# Stepwise mutation of a minibinder against TonB

The target is the energy transducer TonB from Erythrobacteraceae.

Target sequence: MPLEQAQWARRIIENYPSRALRQEQEGRVQFTVTVGTNGRVNACRITKSSGFPILDDAACRGMERYARFEPALDRSGNPVEGSWSTAVVYAIN

Starting minibinder: MKALILLFSKGEDGKMRIMLVIPVEVEYNDREIEILLETIRDLLKGKVSEELIEELVSAFRKFLKKSSQEEIQKFLEKTNGKTVEEFIEALKKQ

All structures and outcomes described here are computed predictions, and none has been measured.

## 1. Positions 2, 38 and 43

Changing lysine 2 to arginine, glutamate 38 to leucine and leucine 43 to serine gives a binder that scores below the starting design. No reliable complex is predicted. The binder's Leu43, in its first helix, originally rests against the target's Gln30, Thr86 and Ala87, a surface that small, polar serine may cover poorly. The mutations are not tested separately, and none is kept.

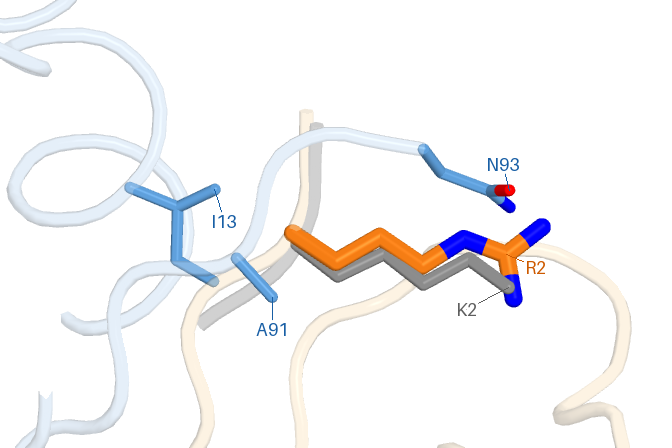
Lysine 2 to arginine near the target's Ile13, Ala91 and Asn93, with the old side chain gray, the new one orange and target residues blue. Throughout, dashed lines are the polar contacts of just the one model drawn; a bond that most other predictions lack is treated as absent in the text.

## 2. Position 43

With leucine 43 to proline alone, the modelled interaction gets much weaker, and the binder's placement is again uncertain. Proline lacks a backbone amide hydrogen and tends to break helices, so it probably distorts this helix as well as removing leucine's packing against the target's strands.

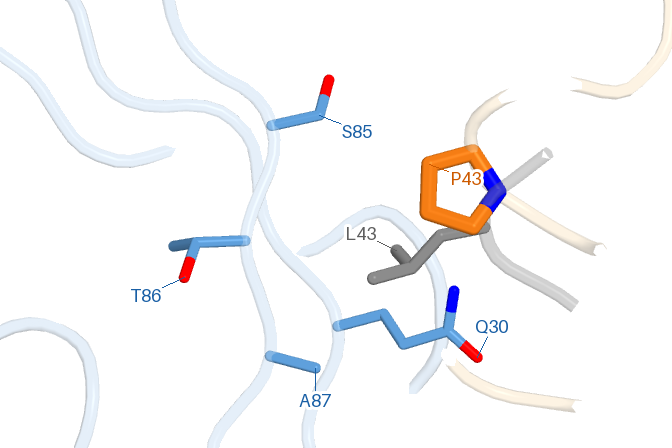
Leucine 43 to proline, with the target's Gln30, Ser85, Thr86 and Ala87.

## 3. Position 4

Leucine 4 to phenylalanine scores about level with the starting design and is not adopted. The residue lies in the binder's first strand, which pairs with the target's strand from Ser83 to Tyr90. Both leucine and phenylalanine touch the target's Val89 and share a backbone hydrogen bond with it, so the ring appears to add little.

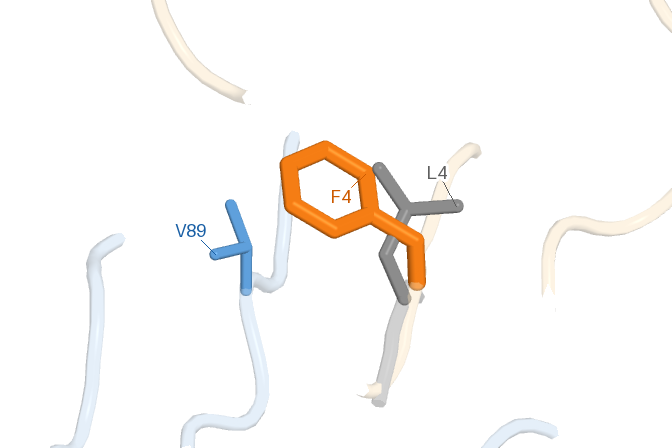
Leucine 4 to phenylalanine beside the target's Val89.

## 4. Positions 4, 6 and 21

Leucine 4 to phenylalanine, leucine 6 to valine and valine 21 to phenylalanine together outperform the starting design in silico, and this variant becomes the working design. In the binder's second strand, Phe21 retains valine's contacts with the target's helical Gln5 and Ala9 and also reaches Pro2 and Trp8. The binder's Val6, a good strand former, keeps the backbone pairing with the target's Ala87 but loses a hydrogen bond to Thr86. Wider coverage of the helix is a plausible cause, although position 21 is not isolated.

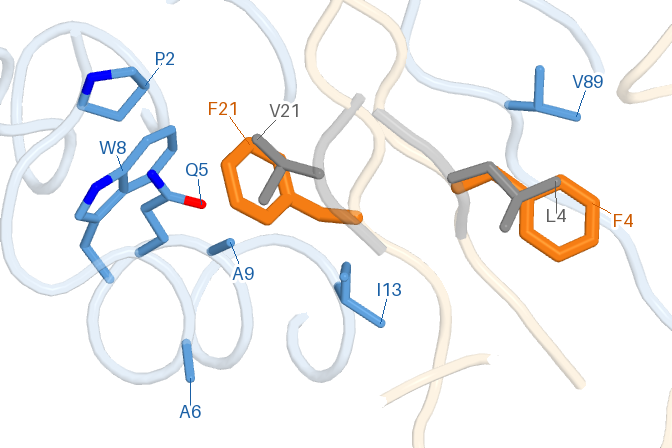
Valine 21 to phenylalanine and leucine 4 to phenylalanine, with target residues including Gln5, Trp8, Ala9 and Val89.

## 5. Position 29

Asparagine 29 to tryptophan leaves the prediction essentially unchanged and is not carried forward. Neither side chain in this binder loop makes lasting contact with the target, so the large ring seems to find no surface to bury.

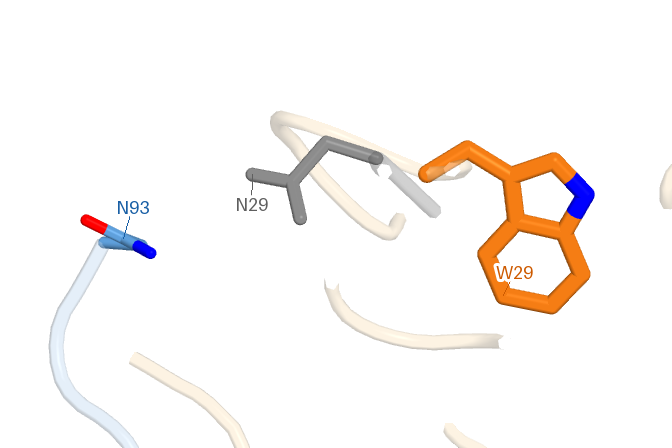
Asparagine 29 to tryptophan, shown with the target's Asn93.

## 6. Positions 9, 12 and 19

The combination of serine 9 to tyrosine, glutamate 12 to arginine and methionine 19 to histidine comes out behind in the prediction. The binder's Tyr9 keeps contact with the target's Trp84 and adds Met1 and Pro2, but gives up serine's hydrogen bond to the Ser83 backbone. His19, more polar than methionine, loses the target's Met1 and Trp84, while the binder's loop residue 12 leaves the target's Asp74. Any of these losses could contribute.

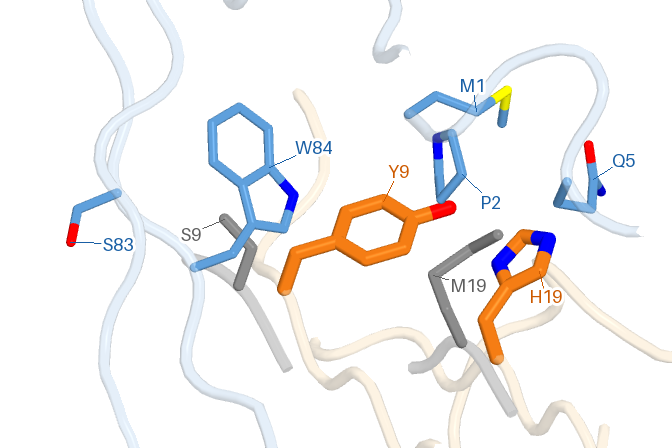
Methionine 19 to histidine and serine 9 to tyrosine, with the target's Met1, Pro2, Gln5, Ser83 and Trp84.

## 7. Positions 19, 25 and 42

After methionine 19 to glutamine, glutamate 25 to aspartate and aspartate 42 to glutamine, the binder scores below the working design. Its second-strand Met19 lay against the target's Met1, Pro2, Gln5 and Trp84, whereas Gln19 only grazes Gln5. Binder positions 25 and 42 also lose their salt bridges to the target's Arg10 and Arg28, respectively. Both polar replacements of Met19 lose Trp84, suggesting a preference for a nonpolar chain, though neither occurs alone.

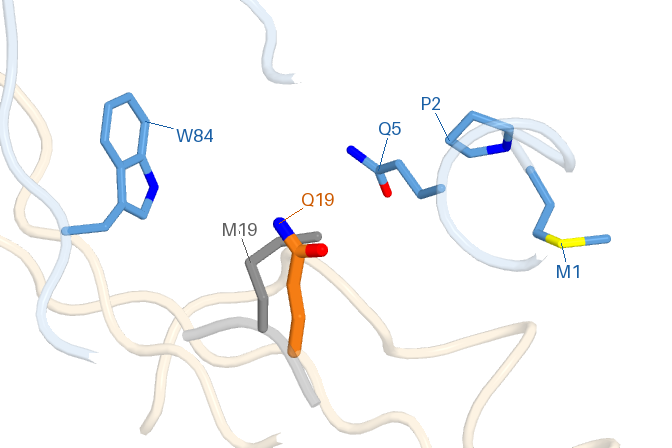
Methionine 19 to glutamine among the target's Met1, Pro2, Gln5 and Trp84.

## 8. Positions 7, 35 and 81

A variant carrying leucine 7 to tryptophan, isoleucine 35 to aspartate and glycine 81 to threonine underperforms heavily in silico, with no dependable binding geometry. The binder's first-strand Leu7 fits against the target's Phe69, Trp84 and Thr86, where tryptophan may be too large. Binder residues 35 and 81 had only marginal target contact, but a new charge in the helix or the loss of a flexible loop glycine could disturb the fold.

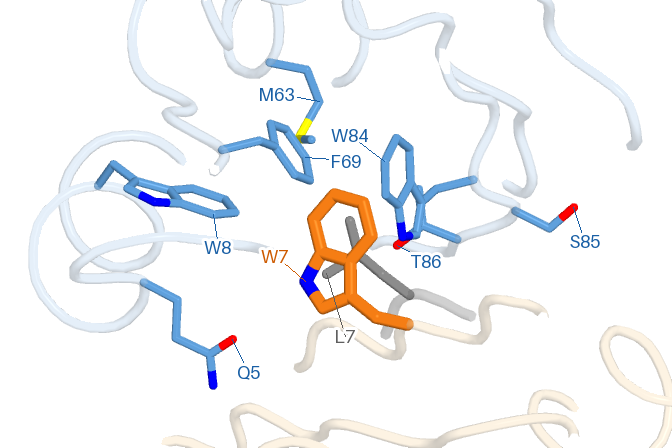
Leucine 7 to tryptophan, with target residues including Trp8, Phe69, Trp84 and Thr86.

## 9. Positions 2, 4 and 31

The modelled interaction gets weaker with lysine 2 to isoleucine, phenylalanine 4 to valine and arginine 31 to isoleucine. Binder residues 2 and 4 retain their backbone hydrogen bonds to the target's Ala91 and Val89, but the shorter Val4 no longer packs against Val89. The binder's helical Ile31 cannot form arginine's salt bridge to the target's Glu26, and its Ile5 loses the target's Val88. This step cannot separate these effects.

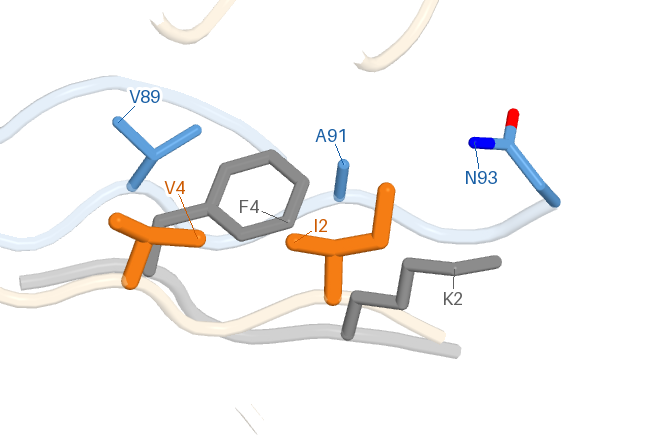
Lysine 2 to isoleucine and phenylalanine 4 to valine, with the target's Val89, Ala91 and Asn93.

## 10. Position 5

Isoleucine 5 to tryptophan scores far below the working design. From the binder's first strand, Ile5 nestles between the target's helix (Ala9, Ile12, Ile13) and its strand (Val88). Trp5 merely brushes Ala87 and Val88, and the binder's Leu7 and Phe21 lose the target's Phe69 and Trp8, respectively. The indole is probably too bulky for this hydrophobic groove and shifts the binder.

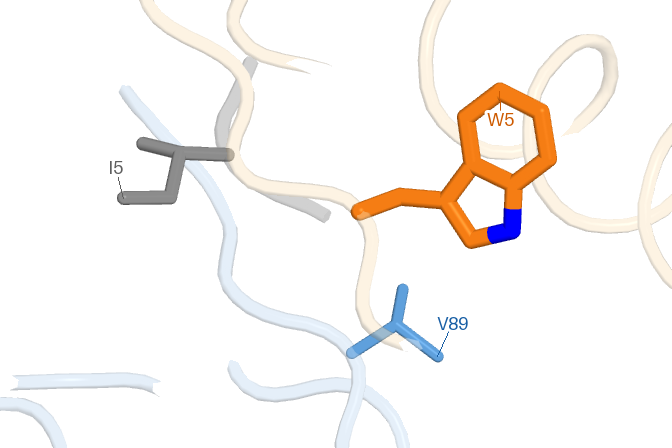
Isoleucine 5 to tryptophan near the target's Val89, with the old binder laid onto the new pose.

## 11. Position 4

On its own, phenylalanine 4 to valine comes out roughly even in the prediction, and the working design keeps Phe4. Side-chain packing on the target's Val89 disappears while the backbone bond persists, so the main chain seems to matter most here. The salt bridges to the target's Arg10 and Glu26 also lapse at no evident cost. The decline in step 9 therefore probably involves the other mutations.

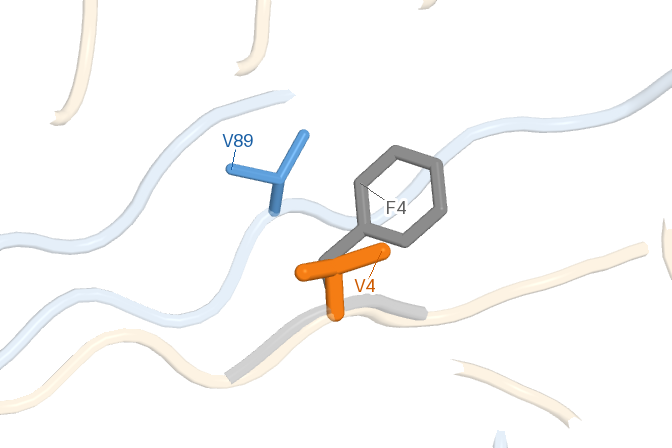
Phenylalanine 4 to valine next to the target's Val89.

## 12. Positions 31 and 42

Arginine 31 to histidine with aspartate 42 to glutamine performs about the same in silico and is not retained. These residues in the binder's first helix give up salt bridges to the target's Glu26 and Arg28, respectively. Such ion pairs may be worth little because water competes for the charges, which also makes Gln42 a less likely cause of the decline in step 7.

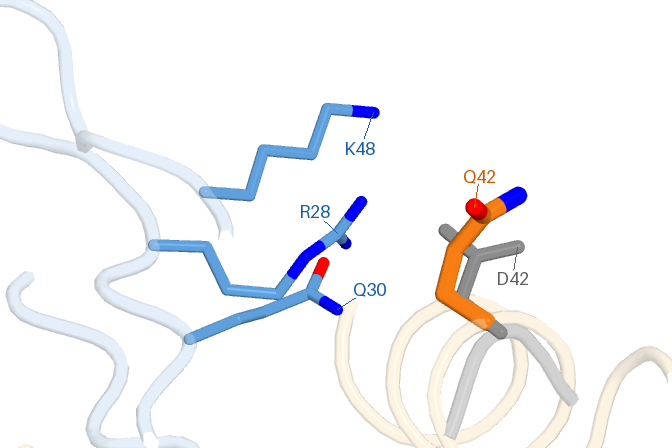
Aspartate 42 to glutamine, with the target's Arg28, Gln30 and Lys48.

## 13. Position 3

Alanine 3 to serine comes out ahead in the prediction and joins the working design. In the loop just before the binder's first strand, alanine touched the target's Ile13 and Tyr90. Serine keeps Ile13 and adds hydrogen bonds to the backbone of the target's Val89 and Ala91. Its small hydroxyl likely secures the end of the strand pairing, outweighing the loss of the backbone bond between the binder's Lys2 and the target's Ala91.

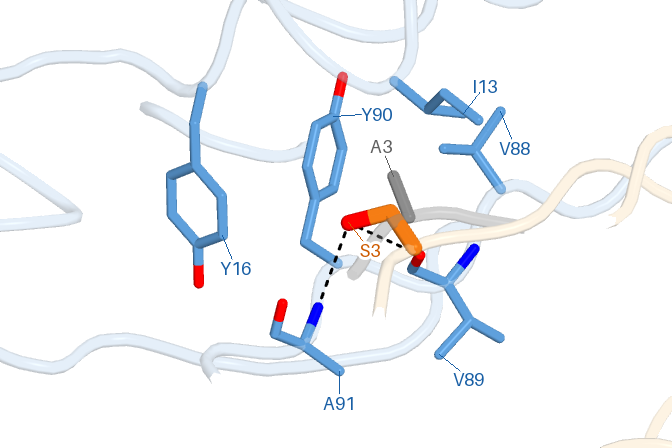
Alanine 3 to serine, with target residues including Ile13, Val89, Tyr90 and Ala91.

## 14. Positions 3, 6 and 7

Serine 3 to isoleucine, valine 6 to phenylalanine and leucine 7 to serine make the modelled interaction much weaker. The binder's Ile3 touches the target's Ile13 and Tyr90 but cannot supply the hydroxyl's bonds, while Phe6 keeps the backbone pairing with Ala87. The binder's Ser7 gains a hydrogen bond to the target's Thr86 yet no longer reaches Phe69, and its Ile5 loses Ile13. Reduced hydrophobic packing and the missing position 3 hydroxyl may both contribute.

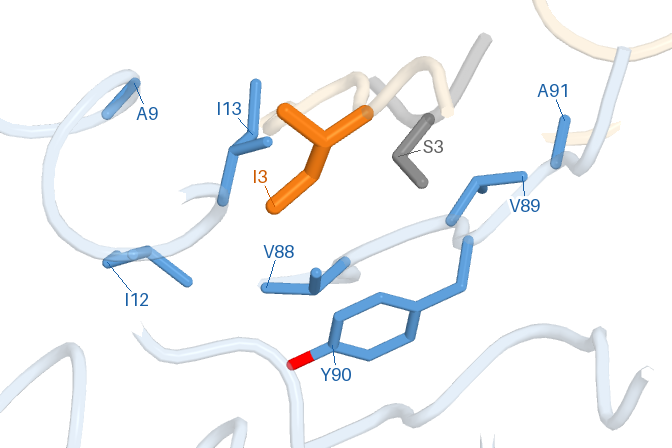
Serine 3 to isoleucine, with target residues including Ile13, Val89, Tyr90 and Ala91.

## 15. Positions 4 and 21

With phenylalanine 4 to leucine and phenylalanine 21 to tyrosine, the binder falls far behind in the prediction. Its Leu4 preserves the contacts with the target's Val89, and Tyr21 keeps the target's Trp8 and Ala9 while adding Ala6, so the contacts do not explain the drop. Because position 4 tolerated leucine earlier, tyrosine is the likelier cause, perhaps through partial burial of its hydroxyl against the target's helix.

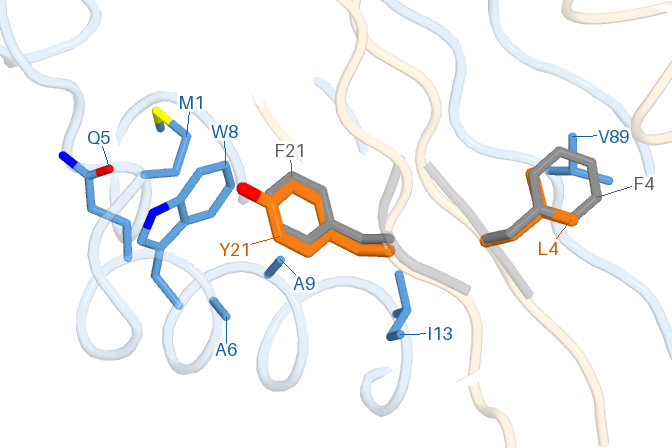
Phenylalanine 21 to tyrosine and phenylalanine 4 to leucine, with target residues including Ala6, Trp8, Ala9 and Val89.

## 16. Positions 25 and 38

Glutamate 25 to arginine together with glutamate 38 to arginine scores above the working design, and both mutations are carried forward. The binder's loop residue 25 loses its salt bridge to the target's Arg10, and helical residue 38 still only skims the target's Arg28. Elsewhere, the binder's Met1 gains the target's Tyr16 and Leu21, and its Lys2 recovers the backbone bond to Ala91. The arginines' own contacts do not account for the gain, which may be indirect.

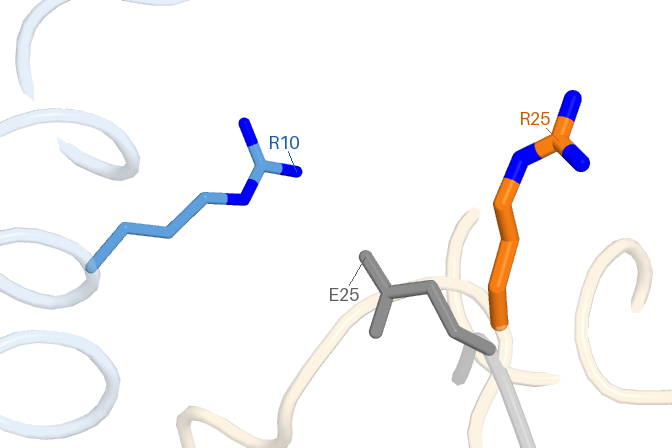
Glutamate 25 to arginine, shown with the target's Arg10.

## 17. Positions 23, 39 and 43

Proline 23 to alanine, threonine 39 to isoleucine and leucine 43 to valine jointly underperform by a wide margin in silico. The complex can no longer be modelled with confidence. Previously, the binder's loop residue Pro23 touched the target's Ile13, and its helical Thr39 hydrogen-bonded to Arg28, which isoleucine's side chain cannot do. Valine is shorter than leucine and less suited to helices, so position 43 may again lose its hold on the target's strands, although no single mutation can be blamed.

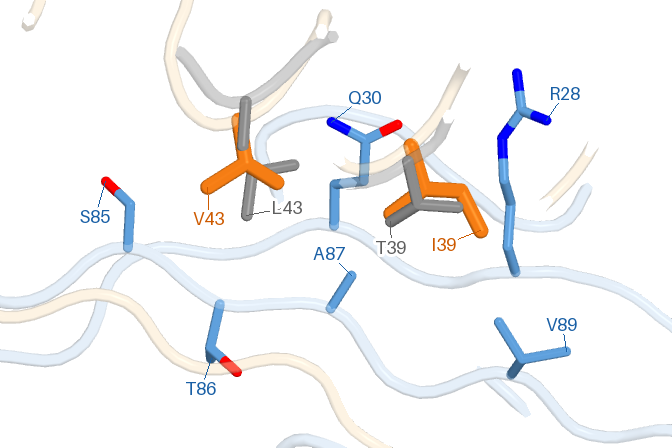
Leucine 43 to valine and threonine 39 to isoleucine, with target residues including Arg28, Gln30, Thr86 and Ala87.

## 18. Position 5

For isoleucine 5 to histidine, the modelled interaction gets far weaker. The binder's His5 still touches the target's Val88 and hydrogen-bonds to Thr86, but abandons the helical Ala9, Ile12 and Ile13. As with tryptophan, a flat ring appears unable to replace a branched aliphatic chain in this groove, and the new polar bond does not compensate.

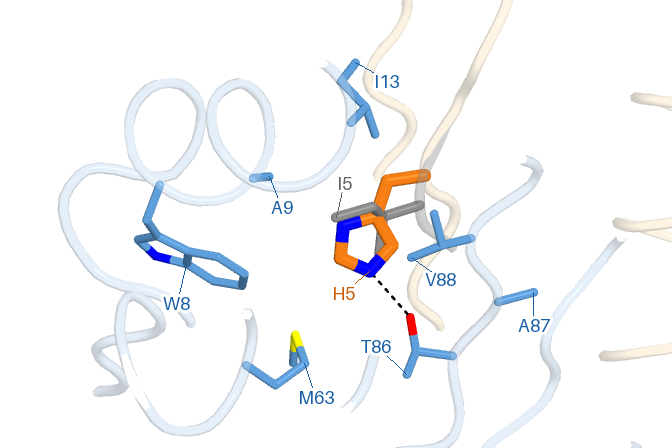
Isoleucine 5 to histidine, with target residues including Ala9, Ile13, Thr86 and Val88.

## The resulting design and the target's preferences

The best design is the one from step 16, which scores far above the start and has a confidently predicted interface. It carries alanine 3 to serine, leucine 4 to phenylalanine, leucine 6 to valine, valine 21 to phenylalanine, glutamate 25 to arginine and glutamate 38 to arginine.

Final sequence: MKSFIVLFSKGEDGKMRIMLFIPVRVEYNDREIEILLRTIRDLLKGKVSEELIEELVSAFRKFLKKSSQEEIQKFLEKTNGKTVEEFIEALKKQ

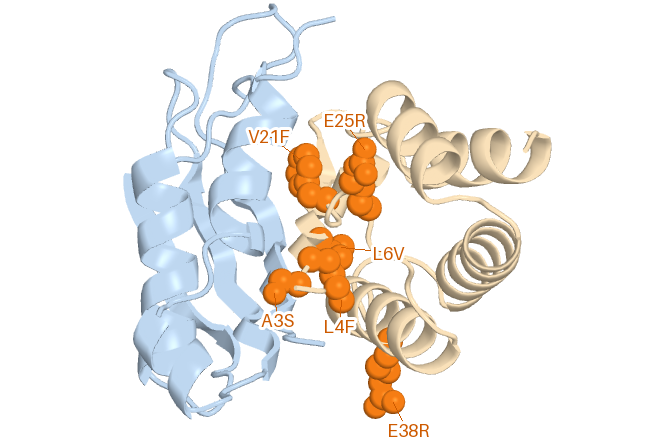
The whole final complex, with the target pale blue, the binder pale orange and side chains that differ from the start as orange spheres.

The predictions favor a binder that extends the target's sheet, with residues 4, 6 and 8 pairing through their backbones with the target's Val89, Ala87 and Ser85. Position 4 accepts leucine, phenylalanine or valine. At position 3, a small hydroxyl that reaches the backbone of the target's Val89 and Ala91 is preferred.

The clearest side-chain preference is for isoleucine at binder position 5, between the target's helix and Val88. Evidence mostly from combined mutations also supports Leu7 against the target's Phe69 and Trp84, Met19 against Trp84, Phe21 against Trp8 and Ala9, and Leu43 against Gln30, Thr86 and Ala87.

Peripheral salt bridges appear largely dispensable, and the paired arginines at binder positions 25 and 38 are favored without a clear structural reason. The predictions argue against tryptophan or histidine at position 5 and proline at 43. Less directly, they disfavor tyrosine at 21, polar residues at 19, and much larger or smaller side chains at 7.